User: An aspartate sits on a loop amid hydrophobic helix residues in my target, a contact-dependent growth inhibition system immunity protein from Brenneria. How does my nanobody meet this site?

Target: MFSRLIPLWAKSNKQKYSSVKTLIGVFFGPDYDIFGQDINEIMINYTSTVNDASRAILRDQLNALLDIQDDAELDSIMSELAENQFRPEPWGETWRSYLSKIKNYLV

Starting nanobody: QVQLQESGGGLVQAGGSLRLSCAASGNIDSILLMGWYRQAPGKEREFVAAIATNGNTFYADSVKGRFTISRDNAKNTVYLQMNSLKPEDTAVYYCASGDHKYWGQGTQVTVSS

Predicted complex (target, then binder):
């Protein structure tokens, strides 16, 4: 018999950045236009949908992502989180500029 | 894995009402938004209504004032109350998560004139 010990506290990127993943998948997902036509309108809707604790968790995750200095590393993580559903380029953004804009709504 | 199961579809005359149910099971803790979508023959699937875990609701313009989405967190069930039904509401109605990862199999709603 083996015991296959997988540390339960070890987090994948999807677990580590789960609030960012949810924002992108739901609010910037296939139905984004029910929330708004630009990042500003969508973020106003997001912040009215979640509570203060959820906004704080998202802010912390955005700070952790923005602390990643290597743009290639950031792009790899964000591509995994977005699961081919969302790209920032059609919105005139990079991943870094998009995350920076999102963060500004989370005072 | 999340499973979604719709029920409550049927045949109804114009002006009538139906209530659809979507029972969710599995690892549902991460699902912020649940929604209803519909697809009529020969048309693309379209958004109908959605509800967030905090109770916030969203509606397509075509159903505002006639349809009401609600949820029962204890039963993990989302409802769509459809009033003042019109023939143009005829479609297969699907329940889905807001990121479109999980879908039910659909329930037919037919509104006769």
């Amino acid at each position: 018999m083996f015991s296959r010990l997988i540390p339960l506290w070890a987090k994948s990127n999807k677990q580590k950045y789960s609030s960012v993943k949810t924002l992108i998948g739901v609010f910037f997902g296939p139905d984004y236009d029910i929330f708004g036509q630009d990042i500003n309108e969508i973020m106003i809707n997001y912040t009215s949908t979640v509570n203060d604790a959820s906004r704080a968790i998202l802010r912390d995750q955005l700070n952790a992502l923005l602390d990643i200095q290597d743009d290639a590393e950031l792009d790899s993580i964000m591509s995994e989180l977005a699961e081919n559903q969302f790209r920032p380029e059609p919105w005139g953004e990079t991943w870094r500029s998009y995350l920076s804009k999102i963060k500004n709504y989370l005072v | 894995q999340v499973q979604l199961q719709e029920s409550g579809g049927g045949l109804v005359q114009a002006g009538g009402s139906l209530r659809l149910s979507c029972a969710a099971s599995g690892n549902i803790d991460s699902i912020l938004l649940m929604g209803w979508y519909r697809q009529a023959p020969g048309k693309e699937r379209e958004f109908v209504a959605a509800i967030a875990t905090n109770g916030n609701t969203f509606y397509a313009d075509s159903v505002k004032g006639r349809f009401t989405i609600s949820r029962d967190n204890a039963k993990n069930t989302v409802y769509l109350q459809m009033n003042s039904l019109k023939p143009e509401d005829t479609a297969v109605y699907y329940c889905a998560s807001g990121d479109h990862k999980y879908w039910g199999q659909g329930t037919q709603v037919t509104v006769s004139s």

Reply: Every structure and binding outcome here is computed, not measured. That aspartate, target D31, hydrogen-bonds to binder Y37 and H100. Binder L32 and L33 rest against target F27 and V26 respectively, while binder F58 covers target I34 and F35. Numbering is sequential along each chain, and the baseline is the best design so far.

User: Is F58S predicted to let the binder engage the target more strongly?

Reply: No, less strongly. In CDR2, serine keeps the ring's contact with target I34 but loses F35. The pose shifts and framework F47 leaves target I34; new contacts elsewhere apparently do not compensate.

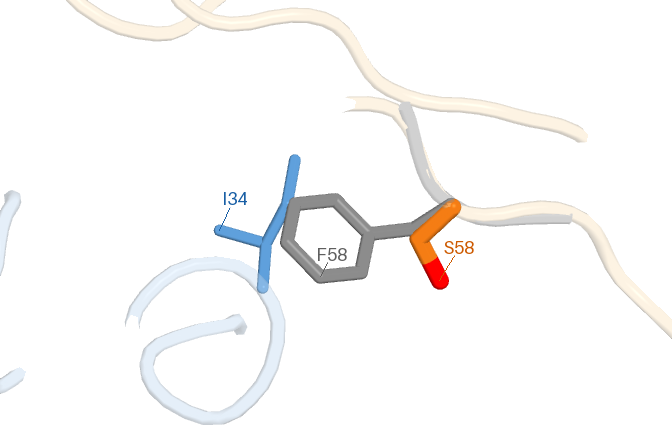
F58S beside target I34, with the old binder overlaid on the new pose (old side chain gray, new orange, target blue). Each close-up shows one of several predicted models, with close polar atoms joined by dashes; only those that persist from model to model count as bonds in the text.

User: Is the interaction likely to be reinforced by L33A with G98R?

Reply: No, it is predicted to be badly undermined, with no reliable pose. Alanine shortens the CDR1 leucine lying against target V26, and arginine adds bulk and charge to CDR3. Either swap could be responsible.

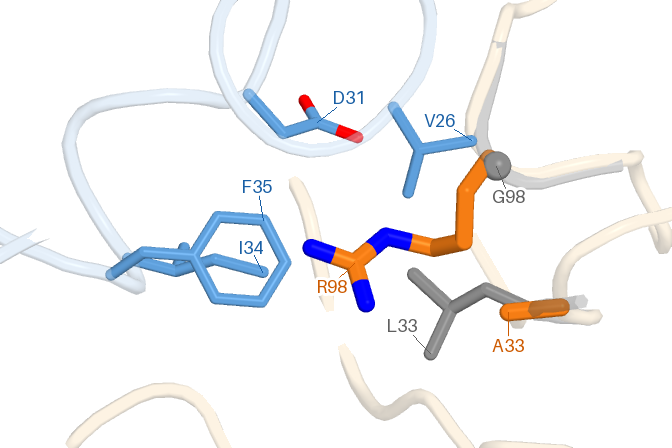
L33A and G98R overlaid on the earlier pose, with target V26, D31, I34 and F35.

User: With L33Y, does the modelled binder become less sticky?

Reply: Yes, less sticky. Tyrosine keeps target V26, adds F35 and hydrogen-bonds to D31, so the contacts alone do not explain the decline.

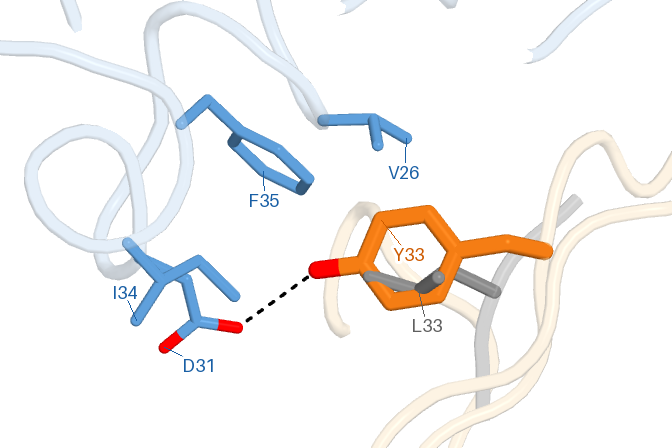
L33Y with target V26, D31, I34 and F35.

User: Would the H100G design be preferred over the baseline?

Reply: No, the baseline is predicted to bind far better. The CDR3 histidine lies against target P30 and hydrogen-bonds to D31. Glycine yields no dependable pose, probably because it removes that anchor and loosens the loop.

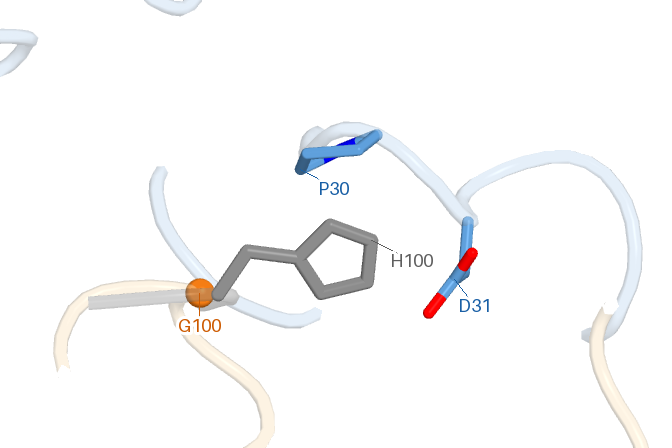
H100G overlaid on the earlier pose, with target P30 and D31.

User: True or false: with G98M, predicted binding falls below the baseline's.

Reply: False; it improves, and this design becomes the baseline. In CDR3, glycine grazes target G25, V26 and D31, whereas methionine brushes V26, D31, I34 and F35. Binder L33 also gains target F27. The flexible, nonpolar chain may fill spare room in this hydrophobic patch.

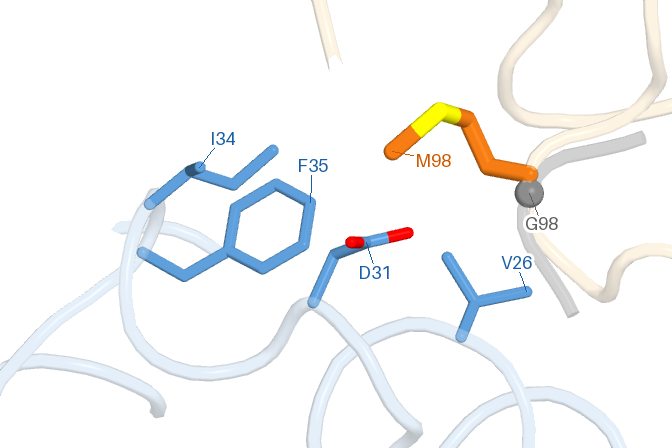
G98M with target V26, D31, I34 and F35.

User: Would you expect D29E to help engagement?

Reply: No, predicted engagement seems unaffected, so the swap is not kept. Neither acidic side chain makes lasting contact with the target from this CDR1 position.

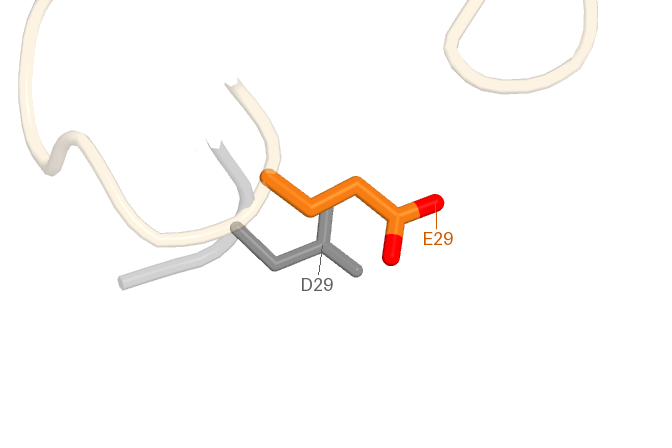
D29E, with no target residue near enough to draw.

User: Will L32R with D99F strengthen engagement?

Reply: No, it is predicted to be much weaker, without a trustworthy pose. Binder L32 sits against target F27, T49 and V50, a largely nonpolar surface that may suit arginine poorly. Binder D99 only grazes target V26, but a bulky ring there could also contribute.

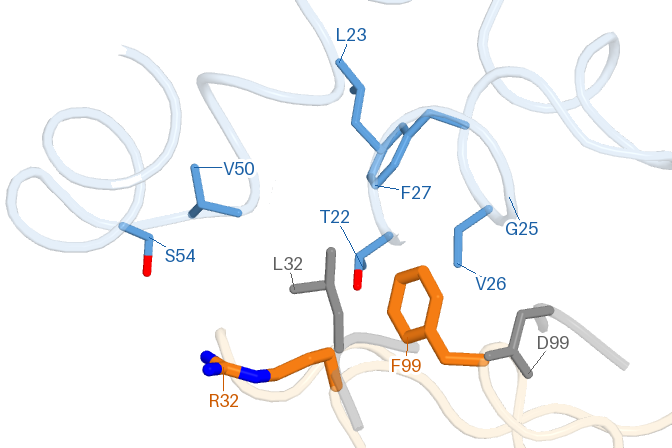
L32R and D99F overlaid on the earlier pose, near target T22, V26, F27 and V50.

User: Are L32P and D99K likely to reinforce the interaction?

Reply: No, they are expected to undermine it severely, and no convincing pose emerges. Proline may distort CDR1 where leucine meets target F27, while lysine reverses a CDR3 charge. Their effects cannot be separated.

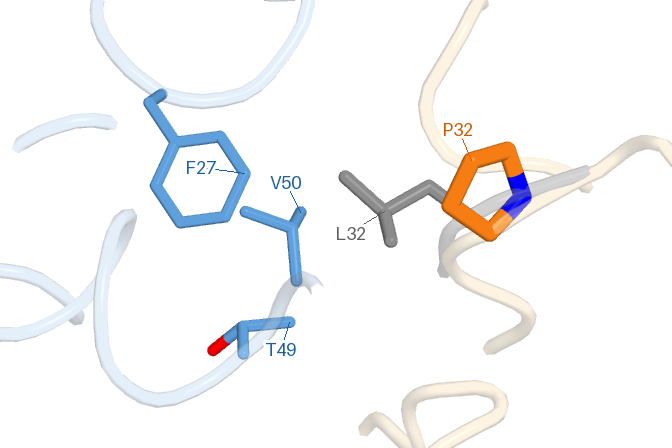
L32P overlaid on the earlier pose, with target F27, T49 and V50.

User: Do L32T and F58V make the binder less sticky?

Reply: Yes, far less sticky in the prediction. The pose shifts. Leucine's packing against target F27, T49 and V50 dwindles to light touches on T22 and V50. Valine merely brushes target I34, where phenylalanine covers F35 and N45. Both replacements may be too short.

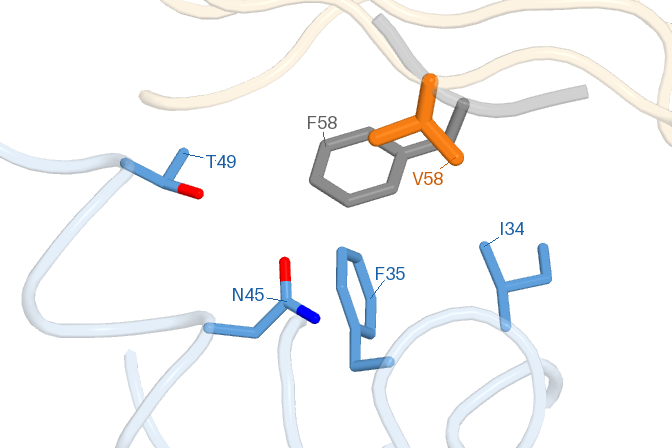
F58V with target I34, F35, N45 and T49.

User: With M98 in place, would L33Y be preferred over the baseline?

Reply: No, the baseline's computed binding is far better. Tyrosine keeps leucine's contacts with target F27 and F35, adds V26 and hydrogen-bonds to T49. However, binder N54 loses its hydrogen bond to the target S48 backbone, so fitting the ring may carry a cost elsewhere.

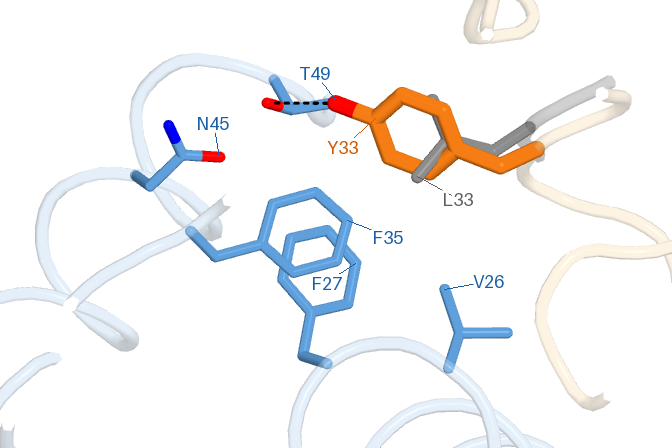
L33Y with target V26, F27, F35, N45 and T49.

User: True or false: with N56K, the binder no longer matches the baseline.

Reply: False; it is predicted to bind better, and K56 joins M98 in the baseline. This CDR2 swap trades a hydrogen bond to the target S48 backbone for packing against S48 and T49. Binder A52 and F58 also gain target T49, suggesting that lysine's long chain helps the loop settle.

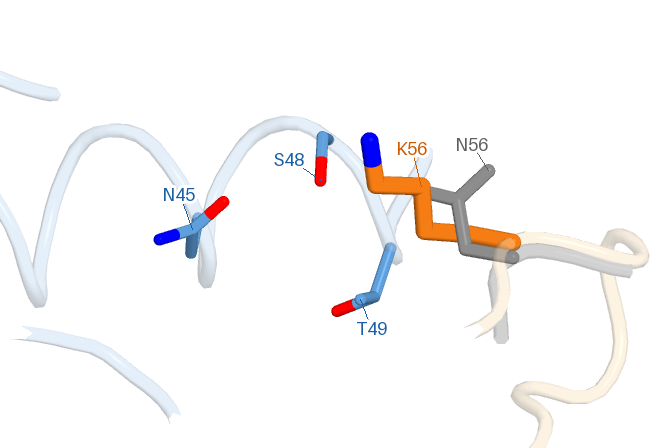
N56K with target N45, S48 and T49.

User: Would you expect K56R to help?

Reply: No, it is expected to hinder engagement. Arginine hydrogen-bonds to target N45 and S48, but binder positions 52, 56 and 58 all lose their packing on target T49. With the charge unchanged, fit seems to matter more than added hydrogen bonds.

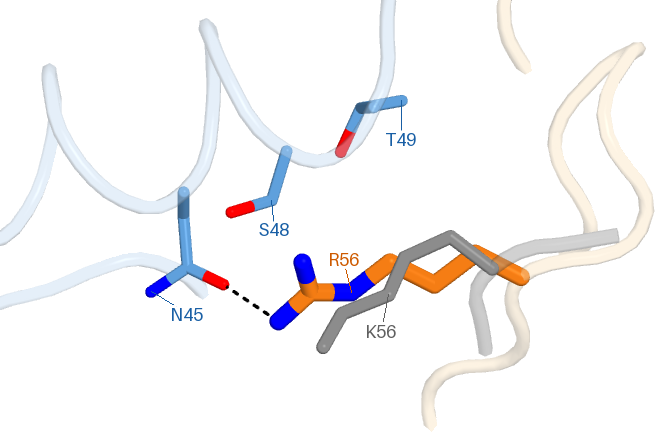
K56R with target N45, S48 and T49.

User: Will L32Y with F58Y let the binder engage more strongly?

Reply: No, less strongly, as modelled. Binder Y32 adds target T22 and a hydrogen bond to T49, while binder Y58 hydrogen-bonds to target N45. Both positions stop packing against target T49, which the new polar contacts may not repay, though neither swap is isolated.

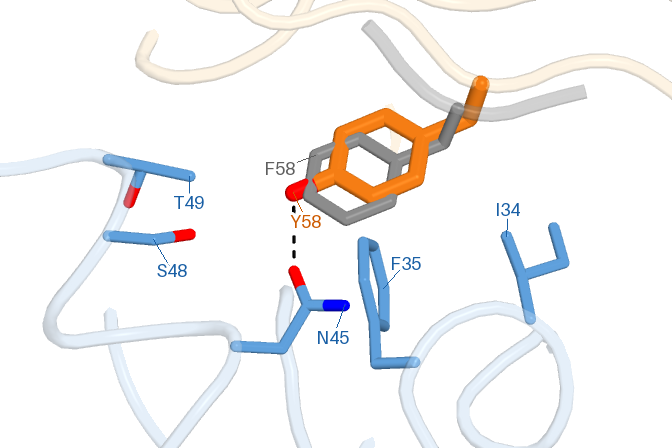
F58Y with target I34, F35, N45, S48 and T49.

User: Is the interaction likely to be reinforced by D99V?

Reply: No, it is predicted to be undermined. Aspartate only skims target G25 and V26, and valine gains packing on T22. Yet binder H100 loses target P30 and D31, and binder L32 loses target F27. The new contact may pull CDR3 off its anchor.

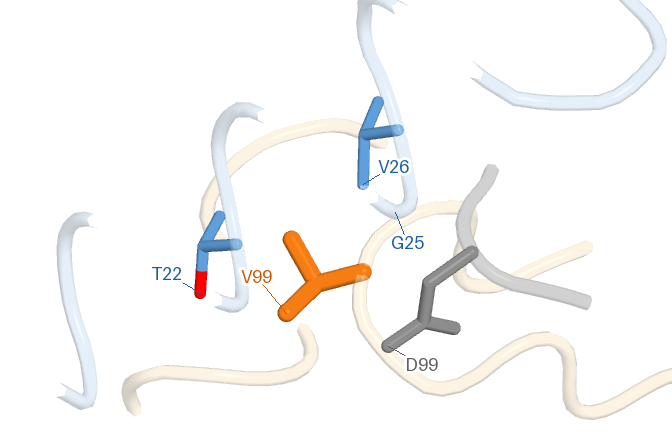
D99V with target T22, G25 and V26.

User: With D29E and L33Y together, does the binder become less sticky?

Reply: No, it is predicted to become stickier, and both swaps enter the baseline. Leucine meets target F27, F35 and T49; tyrosine spans T22, V26, F27 and T49, hydrogen-bonding to the last. Binder E29 now grazes target S18, and binder K101 gains a salt bridge with target E83, although binder L32 loses its packing.

Neither swap helps alone in earlier designs, but those also lack K56. Tyrosine's benefit may therefore depend on E29, K56 or both.

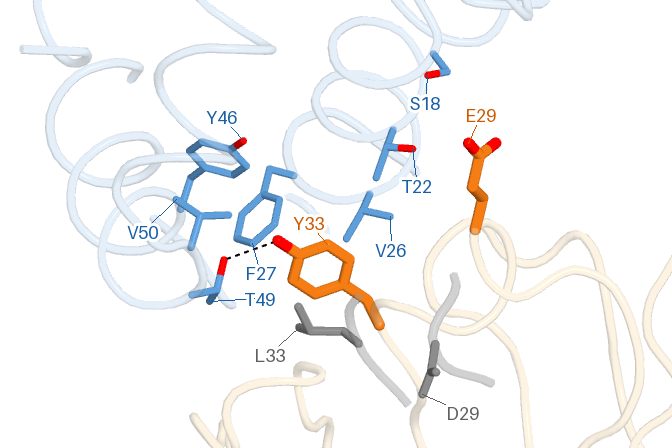
D29E and L33Y near target S18, T22, V26, F27 and T49.

User: Would a design with Y33S and F58S be preferred over this baseline?

Reply: No, the baseline is expected to bind far better, and this design has no reliable pose. Small, polar serines presumably cannot replace two rings that together cover target T22, V26, F27, F35, N45 and T49.

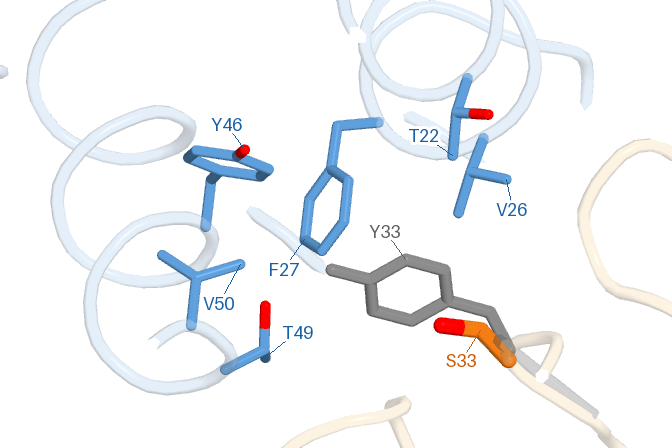
Y33S overlaid on the earlier pose, near target T22, V26, F27 and T49.

User: True or false: with A52R, predicted binding falls short of the baseline's.

Reply: True, far short, with no credible pose. This CDR2 alanine sits directly against target T49, probably leaving no room for a long, charged side chain.

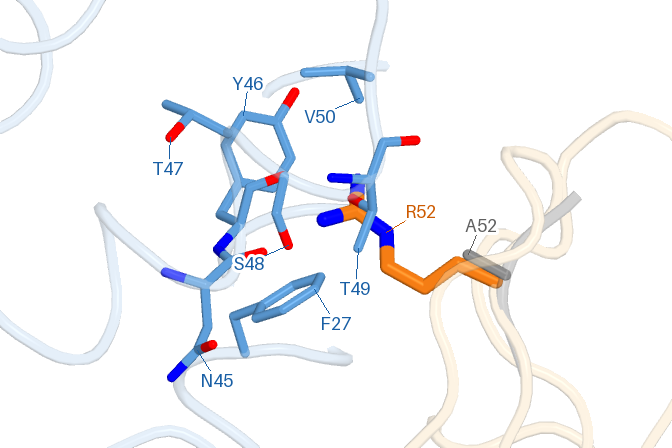
A52R overlaid on the earlier pose, near target F27, N45, S48 and T49.

User: Would you expect Y33F with N54D to help?

Reply: No, the pair is predicted to hinder engagement greatly. Phenylalanine keeps target V26 and F27 and gains F35, but loses T22 and T49, hydrogen bond included. Aspartate loses asparagine's bond to the target S48 backbone and only skims T49. Both swaps remove a hydrogen-bond donor, so either could matter.

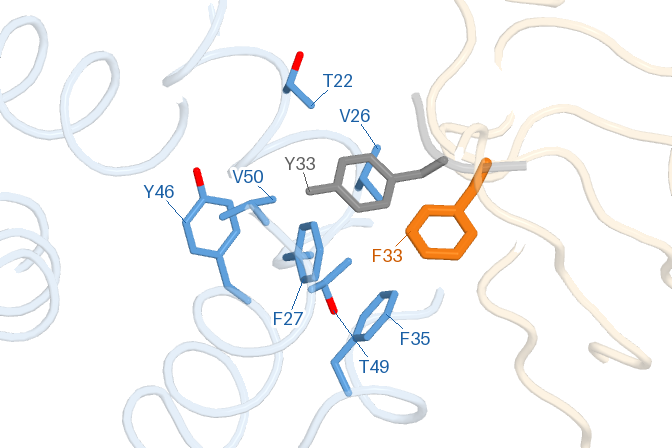
Y33F near target T22, V26, F27, F35 and T49.

User: Will F58S alone strengthen engagement on this baseline?

Reply: No, computed engagement is much weaker. The ring's contacts with target F35, N45 and T49 give way to a faint touch on I34. Binder Y33 also loses target T22 and T49, suggesting that one ring helps position the other.

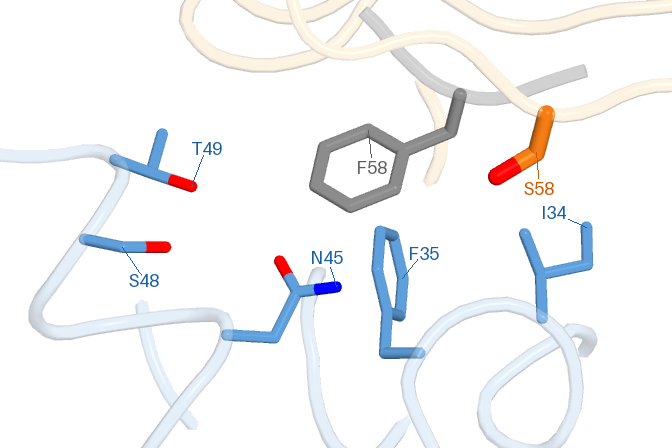
F58S with target I34, F35, N45, S48 and T49.

User: Which design is best overall?

Reply: The one carrying D29E, L33Y, N56K and G98M. It is predicted to bind far better than the start, with a confidently modelled interface.

Final nanobody: QVQLQESGGGLVQAGGSLRLSCAASGNIESILYMGWYRQAPGKEREFVAAIATNGKTFYADSVKGRFTISRDNAKNTVYLQMNSLKPEDTAVYYCASMDHKYWGQGTQVTVSS

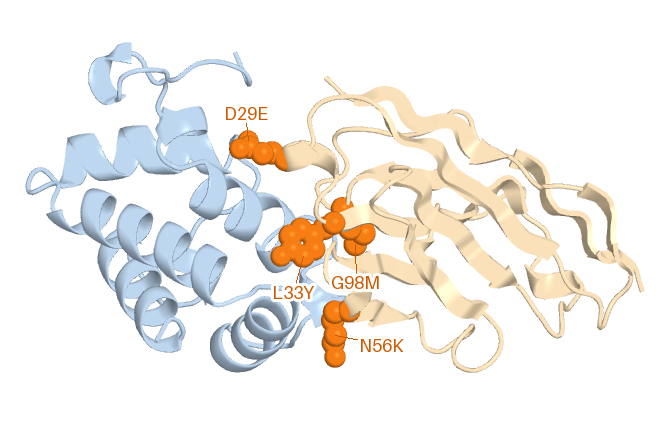
The final complex, target pale blue and binder pale orange, with side chains that differ from the start as orange spheres.

User: What does this target want from a binder?

Reply: The predictions favor nonpolar packing held by a few hydrogen bonds. Binder Y37 and H100 supply those bonds to target D31, while binder F47, F58 and M98 cover target I34, F35 and V26 respectively. Around target S48 and T49, the favored binder residues are a small A52, a hydrogen-bonding N54 and a long K56. Binder Y33 bridges target F27 and T49, but is favored only alongside E29 and K56, where binder K101 also pairs with target E83.

On the binder, the predictions argue against shrinking F58 or H100, putting arginine at 52 or 56, and putting valine at 99. Replacing L32 also fares poorly, though only paired swaps test it. Extra hydrogen bonds are not favored when they come at the expense of packing around target T49.